# Reading a minibinder interface with an Aeromonas DUF3283 protein

The target is a DUF3283 family protein from Aeromonas: MTFNLARLPEGDRQRVQLDKQAAYLVWQCRLGLASRADVAKAITQQPAEYQEYFRDRLNHYREVKGSHEQV

The starting design is an 80-residue minibinder: SEAERLIATAVFAINILLDSMRKNLGADDARSKRIVQQAKQKGRRKVVKFVAKGPSKKELAKFLKKLLEELVDEVIAKIQ

In silico complex, binder last:
């Protein structure tokens, strides 16, 4: 028995994967390699229980990068 | 320059992802934070080196996908 994070619970592992996918997808959109339609499809392809989380992570990565550029 | 903008946005994506991952794992101790900081520095060095080669946006996207996977896997393994 240990206190470290040697194995992620299944739910945490899924959230890790969705975070990676969201960050990568937003980056692709910034490069012009993915569209809003691609984002919508990616959301609907997730299990229903993770769709809200995935939307939140997409918004998080979009908001941090592009929405607060000020002169 | 365009290269500087590509580097900055890629590094930002890496840093935010790695911080988000550490927080999601509940790994708030100093050792875990140091592991993430080292991964951020590694990510930055790799992005700078790759962008210096003059890659297309498509090549950079492919590179970034692999780099994100590498860095996340390394952080998880080291925190364990």
């Amino acid at each position: 028995m240990t206190f470290n994070l040697a194995r992620l619970p299944e739910g945490d592992r899924q959230r890790v994967q969705l975070d990676k996918q969201a960050a990568y997808l937003v980056w692709q959109c910034r490069l012009g390699l993915a569209s809003r339609a691609d984002v919508a499809k990616a959301i609907t392809q997730q299990p229903a229980e993770y769709q809200e989380y995935f939307r939140d992570r997409l918004n998080h990565y979009r908001e941090v990068k592009g929405s607060h550029e000020q002169v | 320059s365009e290269a500087e903008r590509l580097i900055a946005t890629a590094v930002f994506a890496i840093n935010i992802l790695l911080d988000s991952m550490r927080k999601n794992l509940g790994a708030d101790d100093a050792r875990s934070k140091r592991i993430v900081q080292q991964a951020k520095q590694k990510g930055r060095r790799k992005v700078v080196k790759f962008v210096a080669k003059g890659p297309s946006k498509k090549e950079l996207a492919k590179f970034l996908k692999k780099l994100l996977e590498e860095l996340v896997d390394e952080v998880i393994a080291k925190i364990q």

The site is mostly helical. The target offers aromatic side chains (Tyr24, Trp27, Tyr61), aliphatic ones (Val16, Ala23, Leu31) and charged ones (Asp19, Lys20, Arg30, Arg57), with Leu8, Leu33 and Val64 in loops. All structures and outcomes here are computed rather than measured, with each change judged by how its predicted interface rates.

## 1. p.Leu64Met

Q: Binder Leu64 sits in helix 3, with no assignable contacts because the starting design cannot be placed reliably on the target. What does methionine do here?

A: The modelled interface improves greatly, and this mutant becomes the running best. Met64 rests against target Trp27, and its flexible, sulfur-containing chain probably fits the ring better than branched leucine.

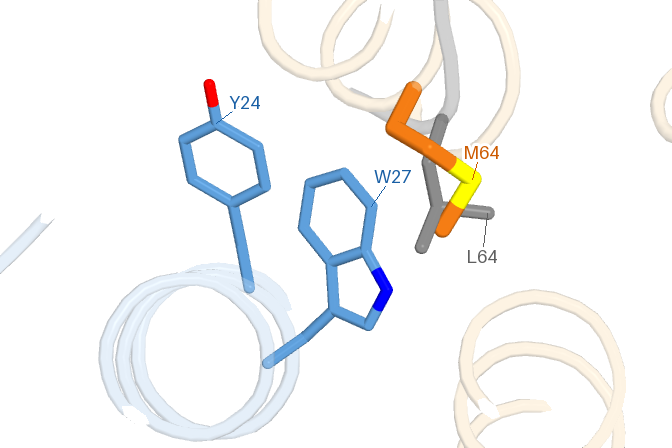
Binder p.Leu64Met beside target Tyr24 and Trp27, with the old side chain gray, the new one orange and target residues blue. Only one of the repeated predictions is pictured each time, with dashes for its possible hydrogen bonds; the text counts only contacts that most of the models share.

## 2. p.Ser20Tyr + p.Leu60Phe

Q: Binder Ser20 in helix 1 hydrogen-bonds to target His60, and binder Leu60 in helix 3 lies against target Trp27. How do aromatic replacements fare?

A: They are predicted to weaken binding severely, leaving no dependable placement. Either ring may crowd the interface, but their effects cannot be separated.

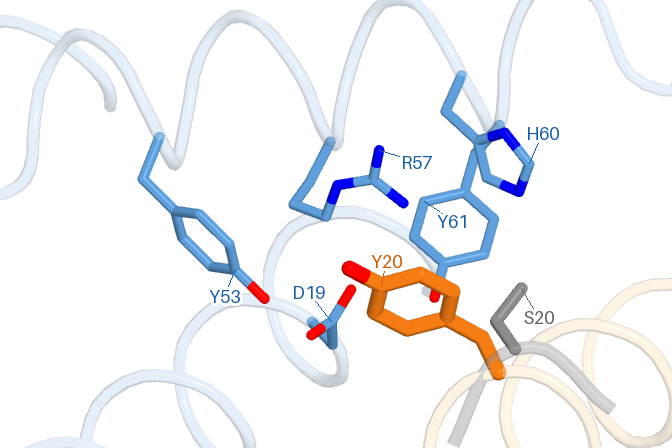
The p.Ser20Tyr change near target Asp19, Arg57, His60 and Tyr61.

## 3. p.Met21Val

Q: Binder Met21 in helix 1 leans on target Val16. What happens with valine?

A: The mutant ranks lower. Val21 only grazes Val16, and binder Ser20 switches its hydrogen bond from target His60 to Asp19. Valine is probably too short to fill the space.

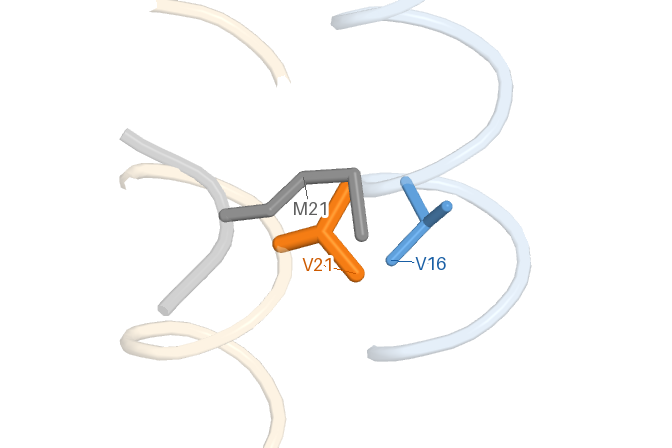
The p.Met21Val change opposite target Val16.

## 4. p.Leu60Trp + p.Gln80Asp

Q: Binder Leu60 contacts target Trp27, while Gln80, at the binder's tail, brushes target Arg7 and Leu8. What follows from tryptophan and aspartate?

A: The modelled interface deteriorates sharply, and the binder's position becomes uncertain. Both mutants with a ring at position 60 fare badly, which suggests limited room, although neither tests that change alone.

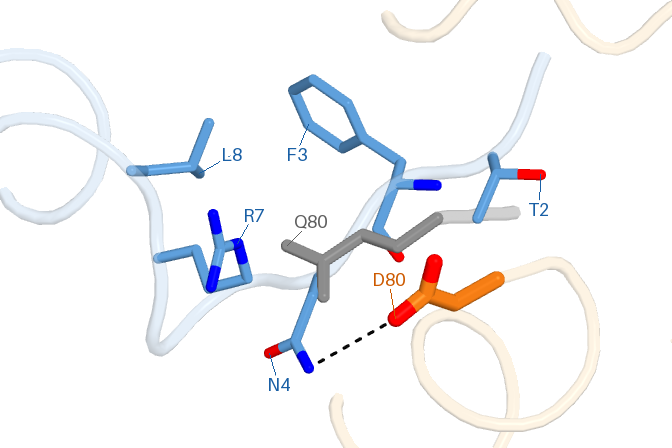
The p.Gln80Asp change near target Phe3, Arg7 and Leu8.

## 5. p.Phe12Leu

Q: Binder Phe12 in helix 1 covers target Val64 and Lys65. How does the smaller leucine compare?

A: It is expected to hurt. Leu12 keeps Lys65 but loses Val64, and binder Ser20 trades target His60 for Arg57 as its hydrogen-bond partner. Reduced nonpolar coverage may be the cost in this background.

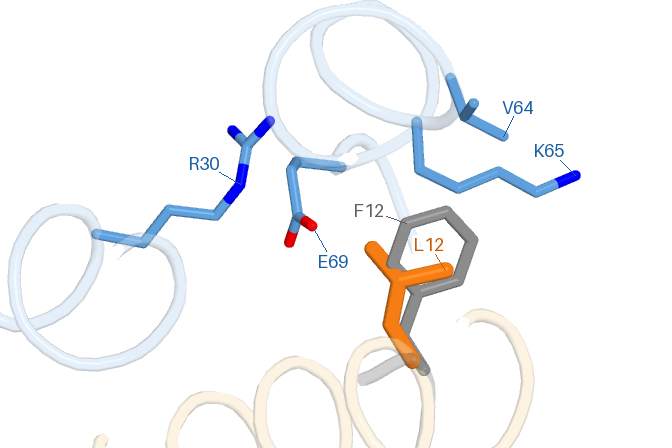
The p.Phe12Leu change with target Arg30, Val64 and Lys65.

## 6. p.Leu17Asp

Q: Binder Leu17 in helix 1 nestles among target Asp19, Lys20, Ala23 and Tyr61. What is the effect of aspartate?

A: The change is predicted to be strongly deleterious, and no reliable complex emerges. Although target Lys20 offers an opposite charge, burying a carboxylate near Asp19 and giving up leucine's packing probably costs too much.

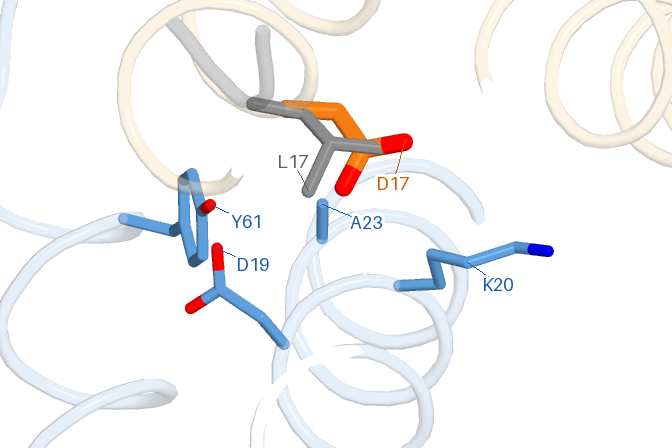
The p.Leu17Asp change among target Asp19, Lys20, Ala23 and Tyr61.

## 7. p.Ser20Asn

Q: Binder Ser20 uses its hydroxyl to bond with target His60. What if an amide takes its place?

A: This mutant ranks far lower. Asn20 hydrogen-bonds to both target His60 and Tyr61, but binder Leu25 loses target Leu8. The larger side chain may shift the helix, so an extra hydrogen bond need not mean a better interface.

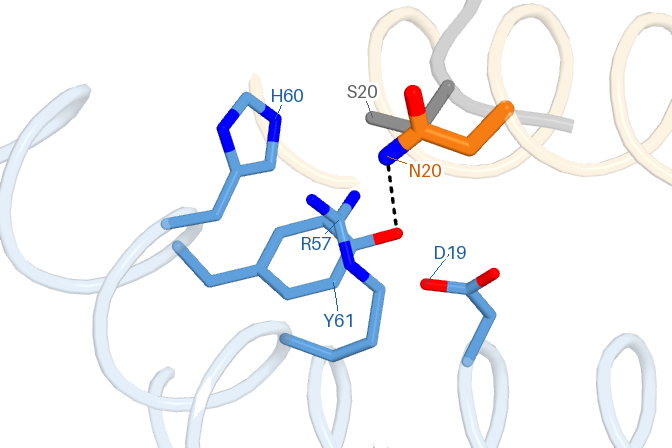
The p.Ser20Asn change beside target Asp19, Arg57, His60 and Tyr61.

## 8. p.Leu25Phe

Q: Binder Leu25 in helix 1 meets target Leu8. What does phenylalanine do?

A: It is predicted to be about neutral and is not kept. Phe25 reaches target Asp12 and Val16 as well as Leu8, and binder Ser20 gains contact with target Tyr61. The contacts do not explain why no benefit follows.

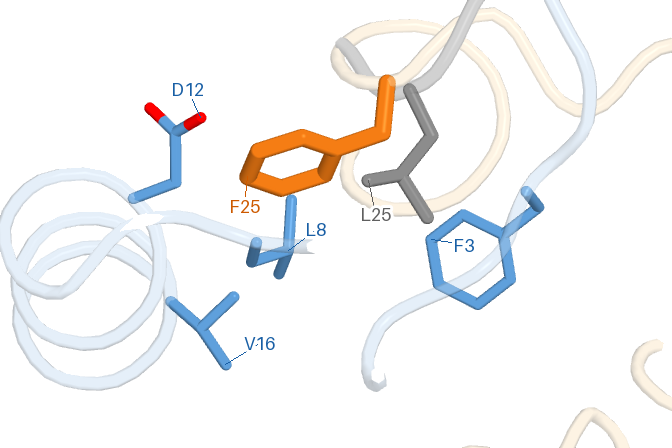
The p.Leu25Phe change with target Leu8, Asp12 and Val16.

## 9. p.Thr9His

Q: Binder Thr9 in helix 1 makes only glancing contact with target Trp27, Leu31 and Lys65. How does histidine fare?

A: The modelled interface deteriorates. His9 lies against target Arg30, while binder Ala10 loses target Trp27. The rigid ring may nudge its neighbor off the tryptophan.

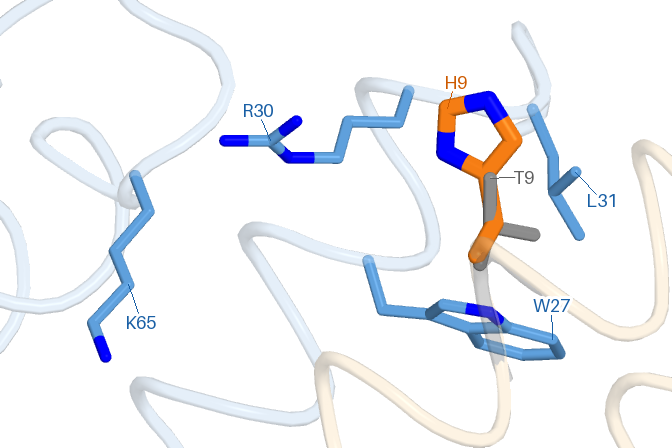
The p.Thr9His change near target Trp27, Arg30, Leu31 and Lys65.

## 10. p.Ser20Ala

Q: Alanine removes the hydroxyl that links binder Ser20 to target His60. What is the result?

A: A large loss of binding is predicted, with no trustworthy placement. Since asparagine also fares badly, this position seems to need both small size and hydrogen bonding.

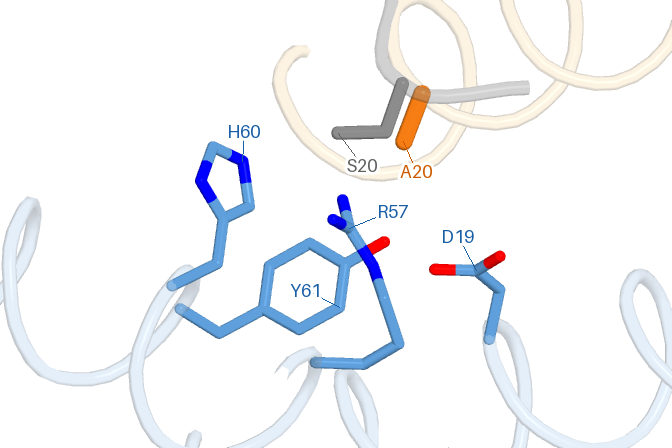
The p.Ser20Ala change facing target Asp19, Arg57, His60 and Tyr61.

## 11. p.Lys57Tyr

Q: Binder Lys57 in helix 3 lies along target Leu33. How does tyrosine compare?

A: It ranks lower. Tyr57 still touches Leu33, but binder Ala10 parts from target Trp27. Accommodating the ring may disturb packing elsewhere.

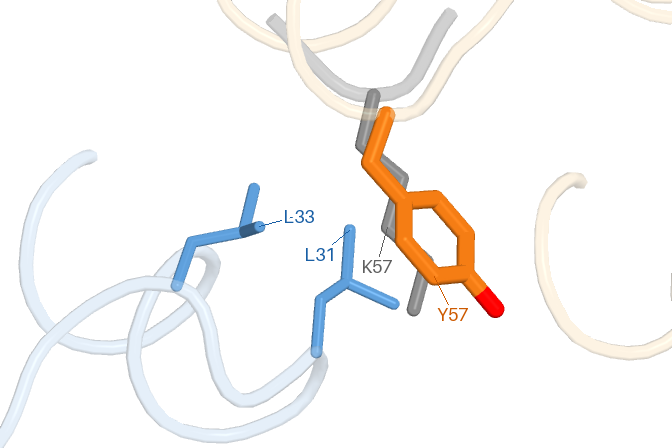
The p.Lys57Tyr change beside target Leu31 and Leu33.

## 12. p.Glu74Tyr

Q: Binder Glu74 in helix 3 has no consistent target partner. What happens with tyrosine?

A: Predicted binding is essentially unchanged, and the running best stays. Tyr74 finds no lasting partner either, so the position probably lies outside the interface.

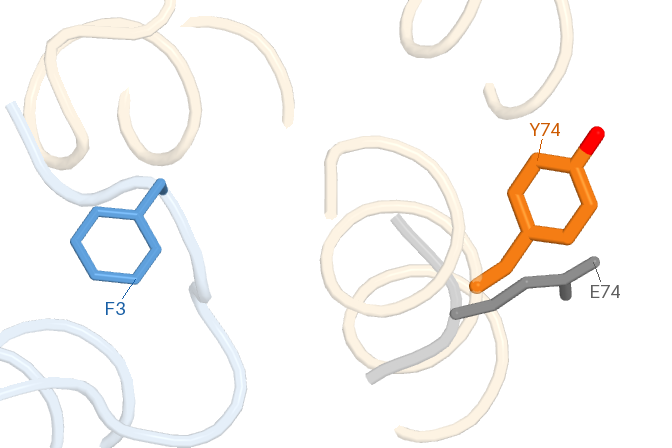
The p.Glu74Tyr change shown with target Phe3.

## 13. p.Leu17Met

Q: Binder Leu17 touches target Asp19, Lys20, Ala23 and Tyr61. What does methionine, also nonpolar, do here?

A: It is predicted to weaken binding. Met17 retains only Ala23, and binder Ser20 loses its bond to target His60. Leucine's branched shape appears to matter along with its hydrophobicity.

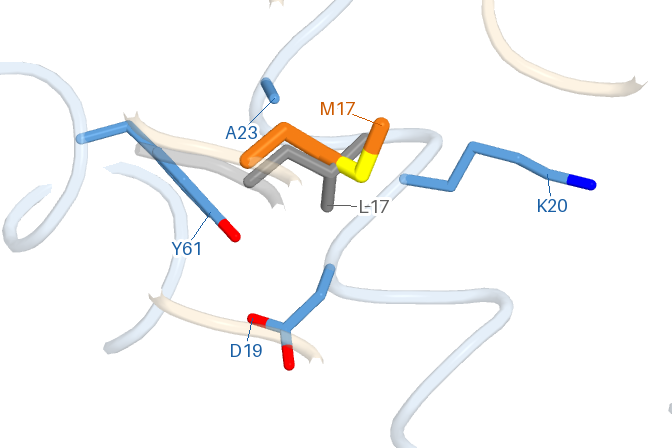
The p.Leu17Met change among target Asp19, Lys20, Ala23 and Tyr61.

## 14. p.Leu17Glu

Q: Glutamate reaches one carbon further than aspartate. How does it fare in place of binder Leu17, against target Asp19, Lys20, Ala23 and Tyr61?

A: It is expected to hurt badly, and the binder has no well-defined position. Extra length apparently does not offset a negative charge at this packing site.

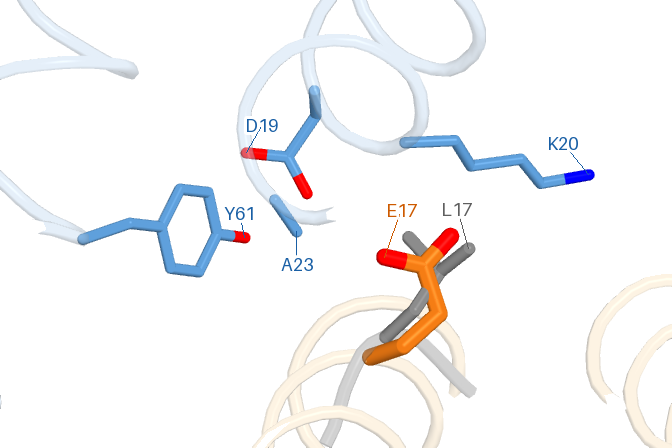
The p.Leu17Glu change with target Asp19, Lys20, Ala23 and Tyr61.

## 15. p.Ala10Ser

Q: Binder Ala10 in helix 1 sits against target Trp27. What does adding a hydroxyl do?

A: The change is predicted to be beneficial and joins p.Leu64Met in the running best. Ser10 hydrogen-bonds to Trp27, and binder Leu6 gains contact with target Leu31. Serine probably satisfies the indole NH while adding little bulk.

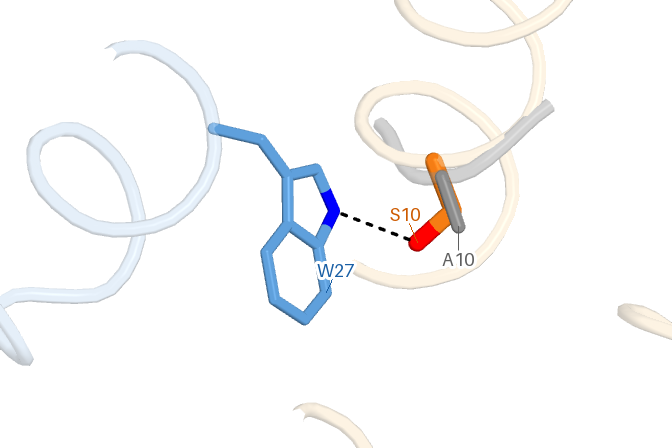
The p.Ala10Ser change next to target Trp27.

## 16. p.Ile16Ala

Q: Binder Ile16 in helix 1 contacts target Tyr61 and Val64. What follows from trimming it to alanine?

A: The mutant ranks higher and becomes the running best. Binder Ala16 keeps Tyr61, binder Ser20 gains hydrogen bonds to target Asp19 and Arg57, and binder Ile76 reaches target Leu8. Less bulk may let the helix settle closer.

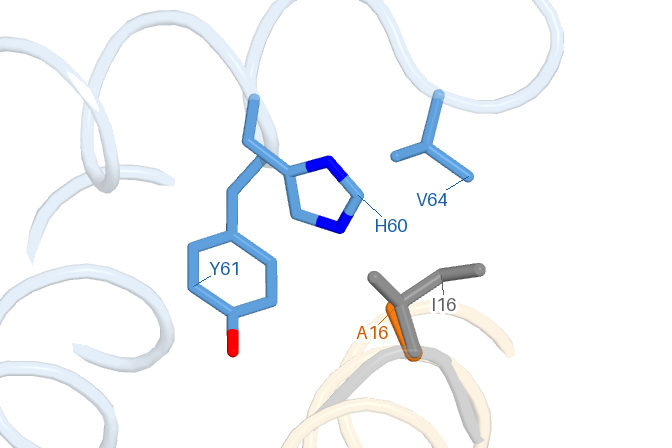
The p.Ile16Ala change near target His60, Tyr61 and Val64.

## 17. p.Met21Phe

Q: Binder Met21 still rests on target Val16. How does an aromatic ring compare?

A: Weaker binding is predicted. Phe21 keeps that contact, but binder Ile76 loses target Leu8 and Val16. With valine also ranking lower, the position seems to favor reach without rigid bulk.

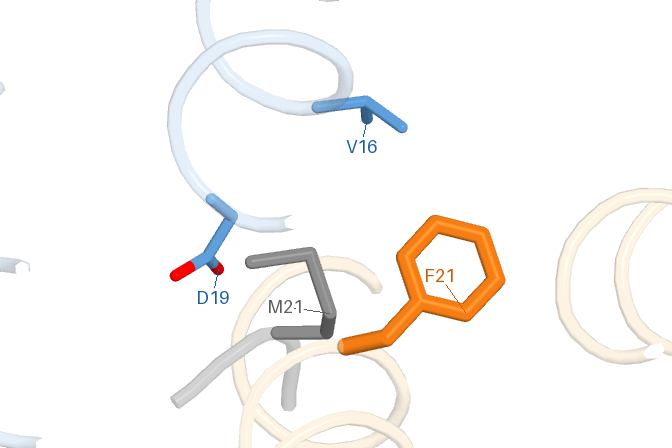
The p.Met21Phe change opposite target Val16 and Asp19.

## 18. p.Thr9Leu + p.Phe12Leu

Q: Binder Thr9 now contacts target Arg30, and binder Phe12 contacts target Arg30, Val64 and Lys65. What do two leucines do?

A: Together they are predicted to strengthen binding, and both enter the running best. Leu9 spans target Arg30 and Leu31, while Leu12 keeps only Val64. Added nonpolar packing at position 9 is a plausible reason, since p.Phe12Leu alone ranks lower in mutant 5. The background differs, however, so neither change can take sole credit.

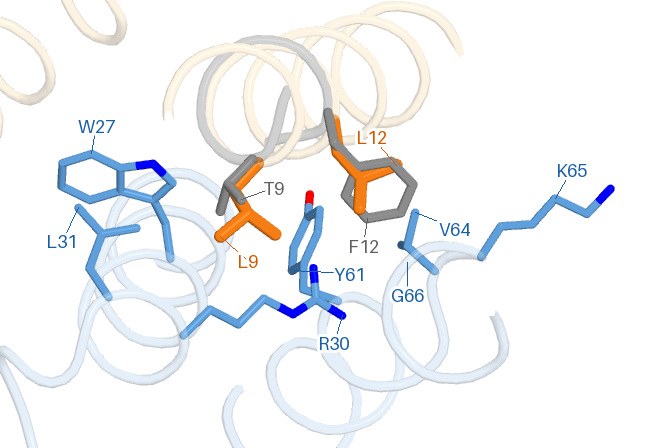
The p.Thr9Leu + p.Phe12Leu changes with target Arg30, Leu31, Val64 and Lys65.

## What this target wants from a binder

The best design overall carries p.Thr9Leu + p.Ala10Ser + p.Phe12Leu + p.Ile16Ala + p.Leu64Met. It ranks far above the start and has a confidently predicted interface.

Its sequence is: SEAERLIALSVLAINALLDSMRKNLGADDARSKRIVQQAKQKGRRKVVKFVAKGPSKKELAKFMKKLLEELVDEVIAKIQ

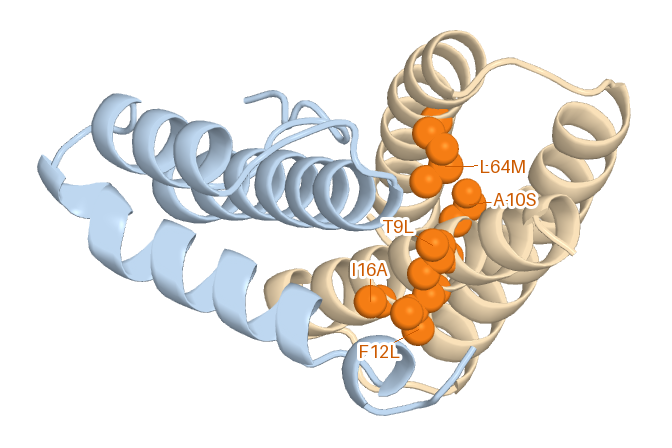
The whole final complex, with the target pale blue, the binder pale orange and side chains that differ from the start as orange spheres.

The predictions favor a binder that surrounds target Trp27 from two helices. Binder Ala13, Leu60, Ala61 and a flexible Met64 supply nonpolar packing, and a small Ser10 adds a hydrogen bond. Nearby, binder Leu6 and Leu9 cover target Leu31, and binder Lys57 contacts target Leu33 while bonding to the Leu31 backbone.

Further along helix 1, they favor a small residue at 16, leucine at 17, serine at 20 and methionine at 21. In the final model, binder Ser20 hydrogen-bonds to target Asp19 and Tyr61. Binder Lys65 and Leu68 lie against target Tyr24, and binder Ile76 against target Val16, though no mutant tests these positions.

The predictions argue against negative charge at binder position 17, removing or enlarging the hydroxyl group at 20, and short or aromatic replacements at 21. Histidine at 9 and tyrosine at 57 are also disfavored, as are, less certainly, rings at 60. Throughout, a side chain that fits and preserves its neighbors' contacts is expected to help more than one that simply touches more of the target.